Interviewer: The target is a DUF5329 domain-containing protein from Chitinivorax.

Target sequence: MMNKPIMWVALAAAGLIGSAQAALDPDSAHEVEDLLKRMGQSGCTFVHNGDAHTAKEAVAHLRLKLEKAGHRLRTTEDFIDQLASKSNLTGRPYLLRCVGLPEMQSARWLRAELKWMRHRSAAE

Starting nanobody, numbered sequentially: QVQLVESGGGLVQPGGRLRLSCAASGFTFGLAFMQWYRQSPGTERELVAAIGPLGIRKDYGDSVKGRFTISRDNAKTTVYLEMNSLKPEDTATYYCSALDEEGEYWGRGTQVTVSS

Predicted structure:
């Protein structure tokens, strides 16, 4: 009985164990890098807070967010959902504009690319 | 419901050309990764060609590289396979496949026969 309450509450000495101190696992780190490369090579326009950016500018922006907040992520899905989907400042979804496609949320495109990447990896 | 309908198969002589089409519906085509597979009796299904949603990334099986070209028309929700310099070993059932964020879908196939 003596350590049960302390172990539940004794996260105070270790801080926020398991929620604030996670980092991208190695496979997710590779996937995130591949996604950023695919964004940079897309030739699409990215809209952040109503402003149009080149693919290179959008990638640079996401790399800065990753540098500042990447330690809070564990998975590639965390990167998409928490950093690459919307502005933390305004809550506005990031948008993708590509020639020949309707405008869409960037997160939808990134999830589709991720699924493709994993499908190709399973096939080799 | 998702539909993938292949067409354009048939009988052709060695050295000939064919163009396969795959008409797609029931999913968001512009977010889908599209593929062509083929299978001959007694063999495993093999990748022929694949094309990303933007039409920029393309992959080909080693045996068809340089002879086959995959393309897509997002306005018509159709993927194509241009087959040139056809050989008897290209004889197979050709299948269209789509992969999106929800799942993987398959057509019923179209027969290509390369024979004298």
């Amino acid at each position: 009985m003596m350590n049960k309450p302390i172990m539940w509450v004794a996260l105070a000495a270790a801080g926020l164990i398991g929620s604030a101190q996670a980092a991208l696992d190695p496979d997710s780190a590779h996937e995130v890098e591949d996604l950023l490369k695919r964004m940079g090579q897309s030739g699409c326009t990215f809209v952040h807070n109503g402003d149009a950016h080149t693919a290179k500018e959008a990638v640079a922006h996401l790399r800065l967010k990753l540098e500042k907040a990447g330690h809070r992520l564990r998975t590639t899905e965390d990167f998409i959902d928490q950093l690459a989907s919307k502005s933390n400042l305004t809550g506005r979804p990031y948008l993708l504009r590509c020639v020949g496609l309707p405008e869409m949320q960037s997160a939808r495109w990134l999830r589709a690319e991720l699924k493709w990447m994993r499908h190709r990896s399973a096939a080799e | 419901q998702v539909q993938l309908v292949e067409s354009g198969g048939g009988l052709v002589q060695p050295g000939g050309r064919l163009r396969l089409s795959c008409a797609a519906s029931g999913f968001t085509f512009g977010l889908a990764f599209m593929q062509w597979y083929r299978q001959s009796p007694g063999t495993e299904r093999e990748l022929v060609a694949a094309i990303g949603p933007l039409g920029i990334r393309k992959d080909y099986g080693d045996s068809v590289k340089g002879r086959f070209t995959i393309s897509r028309d997002n306005a018509k929700t159709t993927v194509y396979l241009e087959m040139n310099s056809l050989k008897p070993e290209d004889t197979a059932t050709y299948y269209c496949s789509a992969l999106d964020e929800e799942g993987e879908y398959w057509g019923r196939g179209t027969q290509v026969t390369v024979s004298s």

Designer: All structures and outcomes here are model predictions, untested by experiment.

Interviewer: The binder's L31, in CDR1, rests against target M104, R108, W109 and A112, while its E104, in CDR3, hydrogen-bonds to target H119. What's the verdict on L31F+E104L?

Designer: No real change in predicted binding, so the starting design remains the reference. F31 keeps only M104 and R108, and L104 trades the hydrogen bond for packing. Gains and losses elsewhere may cancel.

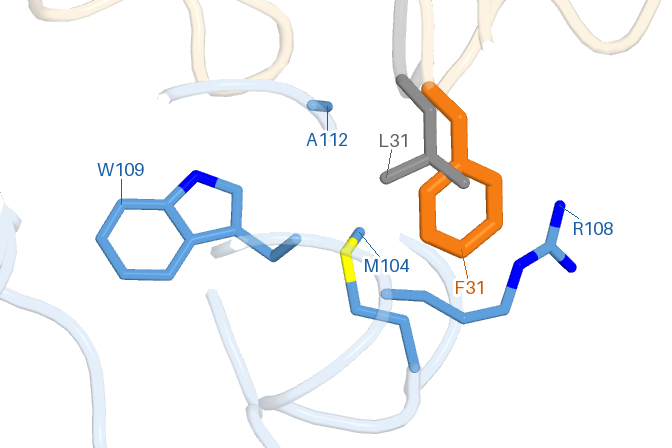
L31F beside target M104, R108, W109 and A112, with the old side chain gray, the new one orange and the target blue. The close-ups each come from a single predicted structure, whose polar contacts are dashed; only those that persist from model to model count as bonds in the text.

Interviewer: Binder L99, in CDR3, lies against target K115, W116 and H119. How does L99F affect complex formation?

Designer: It is predicted to leave it about the same, and the reference stands. The ring reaches the same residues, apparently adding nothing.

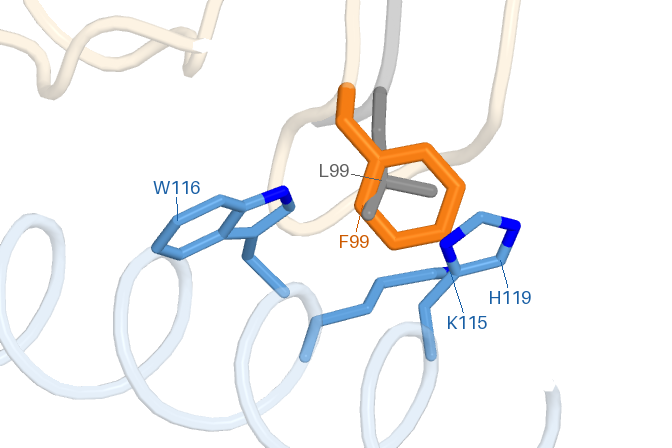
L99F with target K115, W116 and H119.

Interviewer: In CDR2, R57 touches target R38 and W116, and D59 forms a salt bridge with target R120. Is R57Y+D59W harmful or helpful?

Designer: Very helpful in the prediction, and it becomes the reference. Y57 keeps both neighbors without putting a positive charge beside R38, and W59 lies against W116 and R120. Relieved repulsion and broader packing could both contribute, but this variant can't separate them.

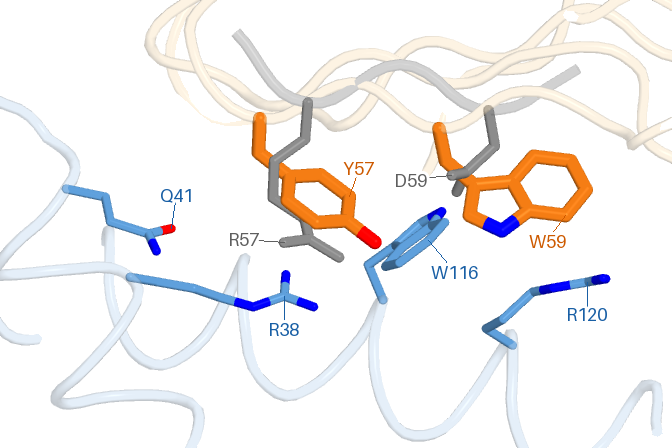
R57Y+D59W with target R38, Q41, W116 and R120.

Interviewer: Binder I56, in CDR2, only grazes target Q41 and S42. Does I56D gain or lose affinity?

Designer: It loses a great deal of predicted affinity. D56 just brushes Q41, and binder F33, L47 and P53 lose contacts. So light a contact explains little, though a charge here may unsettle the loop.

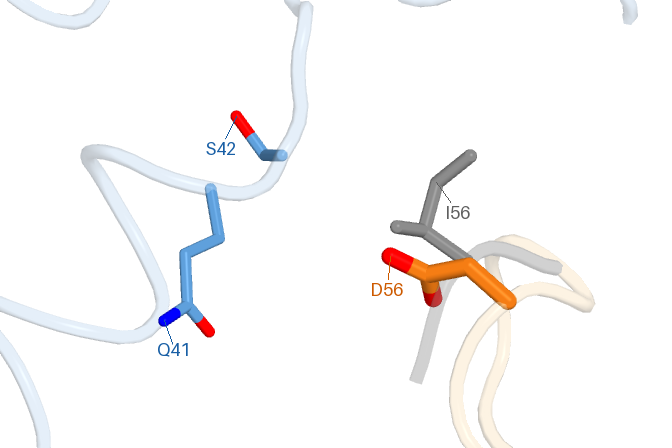
I56D with target Q41 and S42.

Interviewer: In this reference, L99 still meets target K115, W116 and H119. What's the verdict on L99F now?

Designer: Much weaker predicted binding. F99 loses W116, and binder L54 slips off target L96 and L101. With W59 also against W116, there may be less room to accommodate a ring. A substitution's effect can depend on its background.

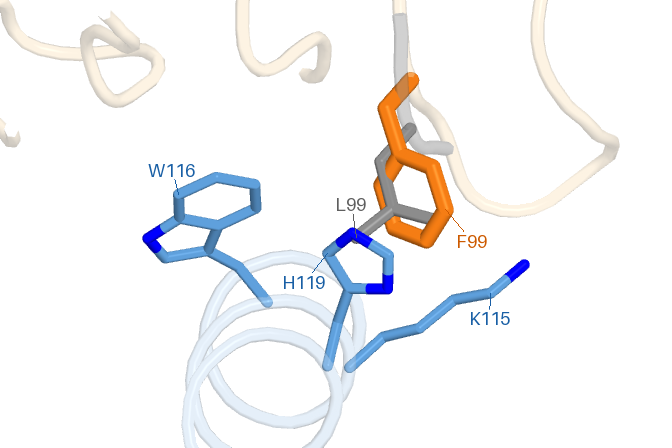
L99F with target K115, W116 and H119.

Interviewer: Binder E101, in CDR3, has a salt bridge to target R108 and a backbone hydrogen bond to target K115. What does changing it along with L99, as L99F+E101F, do to complex formation?

Designer: It is predicted to be strongly disfavored, with no reliable placement of the binder. Phenylalanine cannot form that salt bridge, but L99F is already costly alone, so E101F's share is unclear.

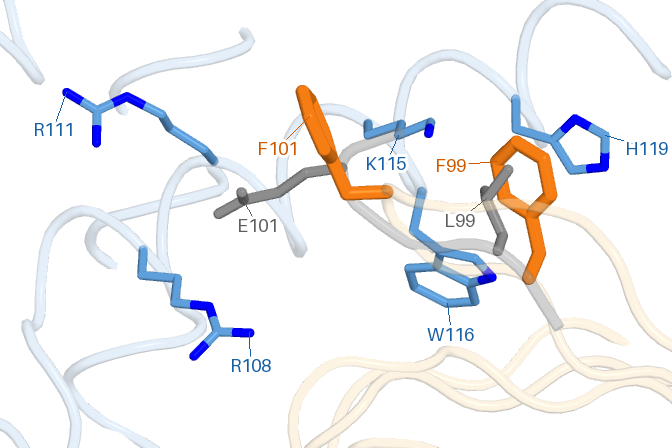
L99F+E101F with target R108, R111, K115, W116 and H119.

Interviewer: Binder I56 skims target Q41 and S42, and E102, in CDR3, skims target K115. Is I56T+E102D harmful or helpful?

Designer: Very harmful, by prediction. T56 grazes only Q41, D102 still grazes K115, and binder Y37 loses its hydrogen bond to target H119. These contacts don't show which substitution is responsible.

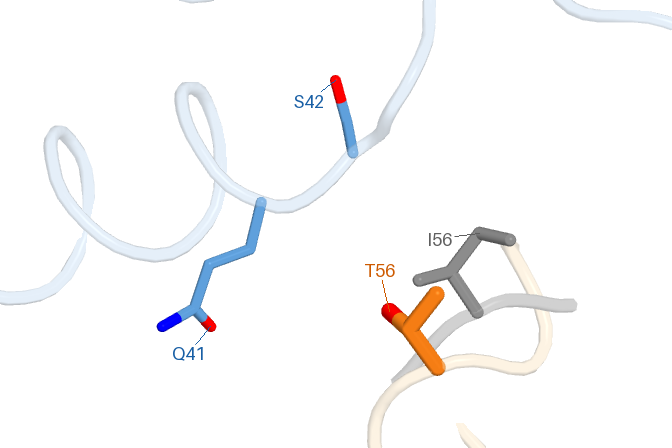
I56T with target Q41 and S42.

Interviewer: Binder Y57 sits against target R38 and W116, and E101 pairs with target R108. Which way does affinity move with Y57L+E101Q?

Designer: Predicted affinity falls sharply, and the model can't settle on an arrangement. An aromatic ring and a negative charge disappear together, and either could matter.

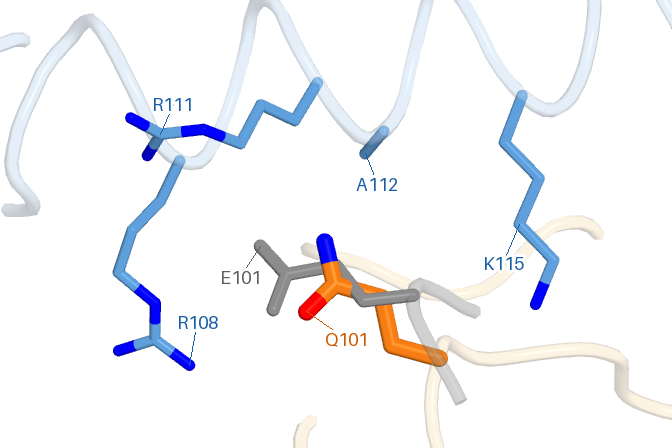
E101Q with target R108, R111, A112 and K115.

Interviewer: Binder D100, in CDR3, makes a backbone hydrogen bond to target K115. Your verdict on D100Y?

Designer: Much weaker binding is expected. Y100 loses that bond and only brushes target R108, while binder L99 comes off K115. The bulky ring probably displaces the loop, and a new salt bridge from binder E102 to K115 doesn't compensate.

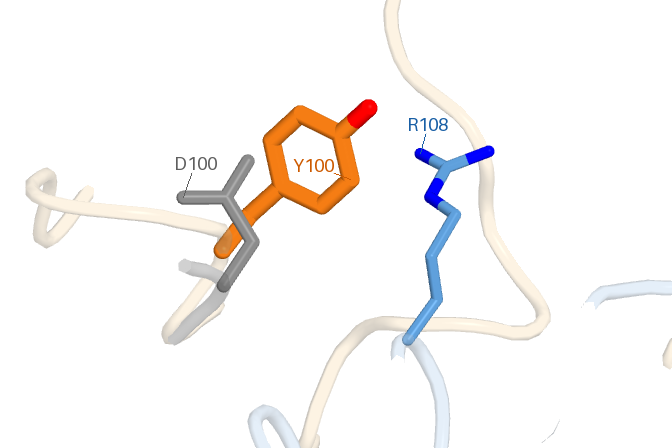
D100Y with target R108.

Interviewer: Back to L99, against target K115, W116 and H119. What does L99I do to complex formation?

Designer: It is predicted to be strongly disfavored. I99 loses W116, as F99 does in this background. Isoleucine matches leucine's size but branches nearer the backbone, which suggests that shape matters here.

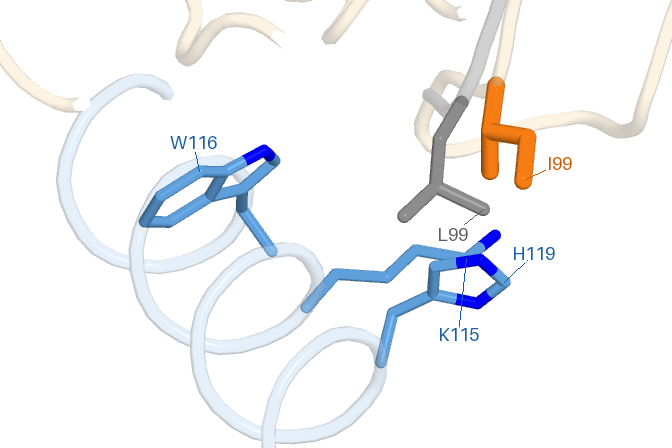
L99I with target K115, W116 and H119.

Interviewer: Binder L54, in CDR2, nestles among target L96, C98, L101, M104 and W109. Is L54M harmful or helpful?

Designer: It is predicted to be very harmful, leaving no trustworthy model of the complex. Methionine is also hydrophobic, so this patch may prefer leucine's compact, branched shape to a longer, flexible chain.

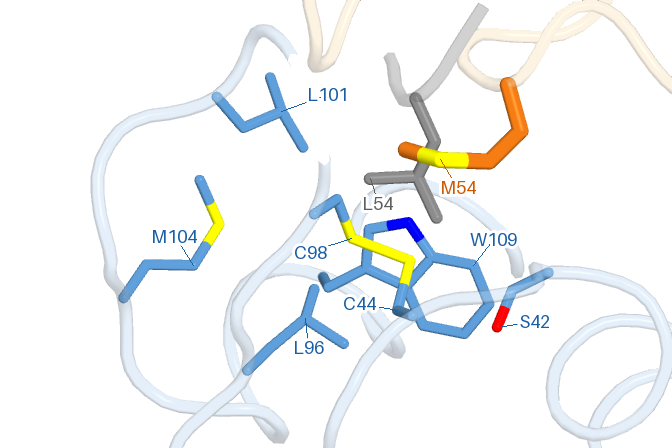
L54M with target S42, C44, L96, C98, L101, M104 and W109.

Interviewer: Y57 contacts target R38 and W116. Does Y57N gain or lose affinity?

Designer: It loses predicted affinity. N57 keeps both neighbors, but a small amide probably covers them less well than a ring. Binder Y37 also loses its bond to target H119.

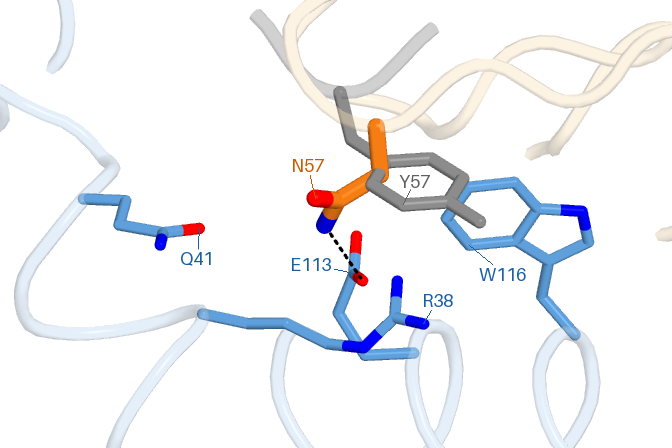
Y57N with target R38, Q41, E113 and W116.

Interviewer: And the verdict on Y57L alone, replacing that same ring beside R38 and W116?

Designer: Much weaker predicted binding, with no dependable placement. This is enough to produce a drop like that of Y57L+E101Q, so E101Q's own effect remains unknown. Since asparagine does less harm, the site seems to value polarity as well as a flat ring.

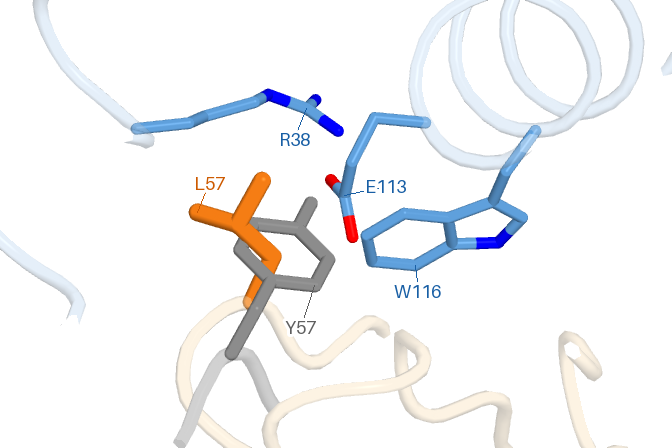
Y57L with target R38, E113 and W116.

Interviewer: Binder F33, in CDR1, rests on target A112, E113 and W116. How does F33W affect complex formation?

Designer: It is predicted to be favored, and this becomes the reference. W33 stays against E113 and W116 and hydrogen-bonds to E113, presumably through the ring NH that phenylalanine lacks. Binder Y57 leaves W116 and bonds to the backbone of target R38 and S42, which may also help.

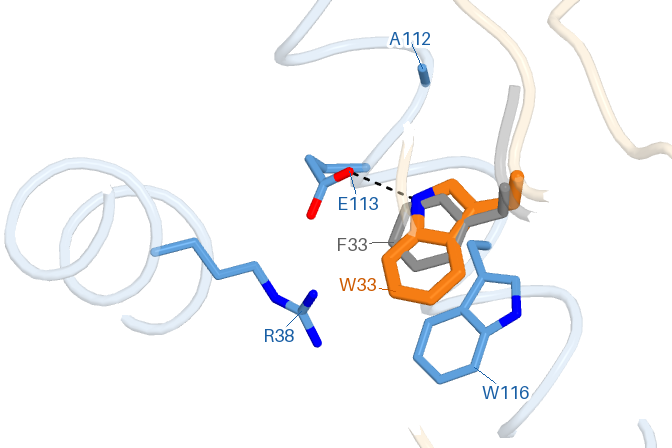
F33W with target R38, A112, E113 and W116.

Interviewer: Binder L31 now leans on target R108. Is L31N harmful or helpful?

Designer: Harmful, the model predicts. N31 only skims target M104, R108 and A112, and binder E101 loses its salt bridge to R108 and its backbone bond to K115. Leucine may hold R108 where E101 can reach it.

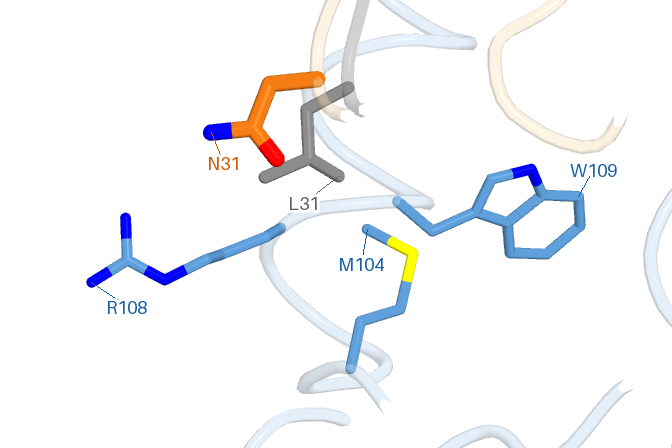
L31N with target M104, R108 and W109.

Interviewer: Binder W33 bonds to target E113, and I56 now rests on target S42. Does W33F+I56A gain or lose affinity?

Designer: It loses a lot of predicted affinity. F33 keeps the packing but not the hydrogen bond, A56 just grazes target Q41, and binder Y57 loses its bond to the R38 backbone. Undoing F33W probably costs something, and trimming I56 may add to it.

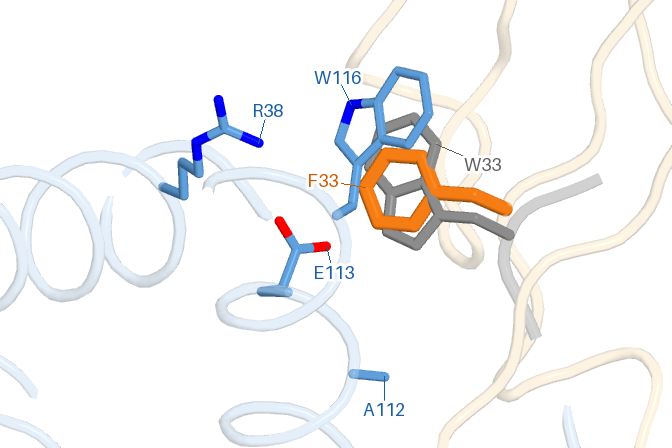
W33F with target R38, A112, E113 and W116.

Interviewer: In this reference, binder D100 makes only glancing contact with target K115. What's the verdict on D100T?

Designer: Stronger predicted binding, and it becomes the reference. T100 makes a backbone hydrogen bond to K115, with no other contact changes. Because the bond involves the backbone, a small, branched side chain may help by positioning the loop, where tyrosine seems to disturb it.

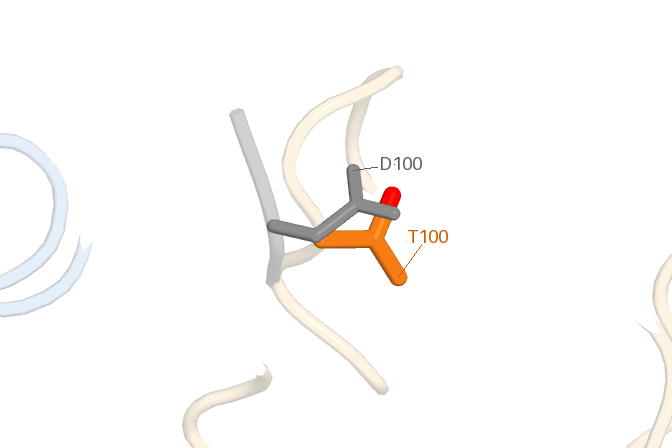
D100T, with no target residue near enough to be drawn.

Interviewer: Which design is best overall?

Designer: That one, carrying F33W+R57Y+D59W+D100T. It is predicted to bind far better than the start, and its interface is modelled with confidence.

Final sequence: QVQLVESGGGLVQPGGRLRLSCAASGFTFGLAWMQWYRQSPGTERELVAAIGPLGIYKWYGDSVKGRFTISRDNAKTTVYLEMNSLKPEDTATYYCSALTEEGEYWGRGTQVTVSS

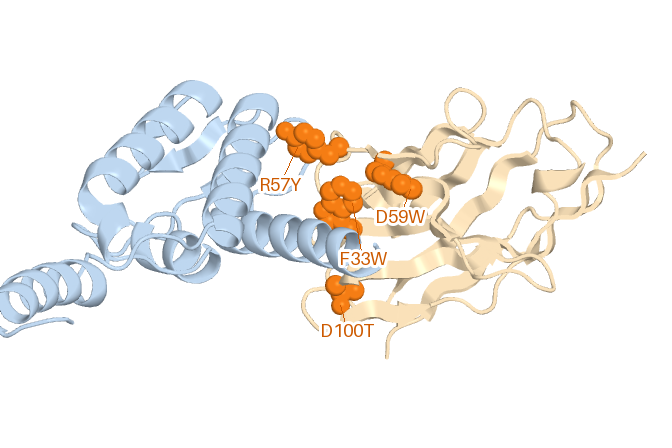
The whole final complex, with the target pale blue, the binder pale orange and side chains that differ from the start as orange spheres.

Interviewer: What does this target want from a binder?

Designer: The predictions favor aromatics around the target's W116. Binder W33 packs there while hydrogen-bonding to E113, and W59 spans W116 and R120, although its benefit is never isolated. Nearby, position 57 prefers tyrosine, which can both lie against target R38 and bond to the target's backbone.

They also favor leucine at binder 54 for the hydrophobic patch around target W109, at 99 for K115, W116 and H119, and at 31 beside R108. Threonine suits 100, and I56 is best kept. E101 supplies a salt bridge to R108, though it is never changed alone.

Avoid aspartate at 56, asparagine at 31, leucine or asparagine at 57, a bulky ring at 100 and probably a positive charge beside target R38. At 54 and 99, even conservative hydrophobic substitutions can sharply weaken predicted binding.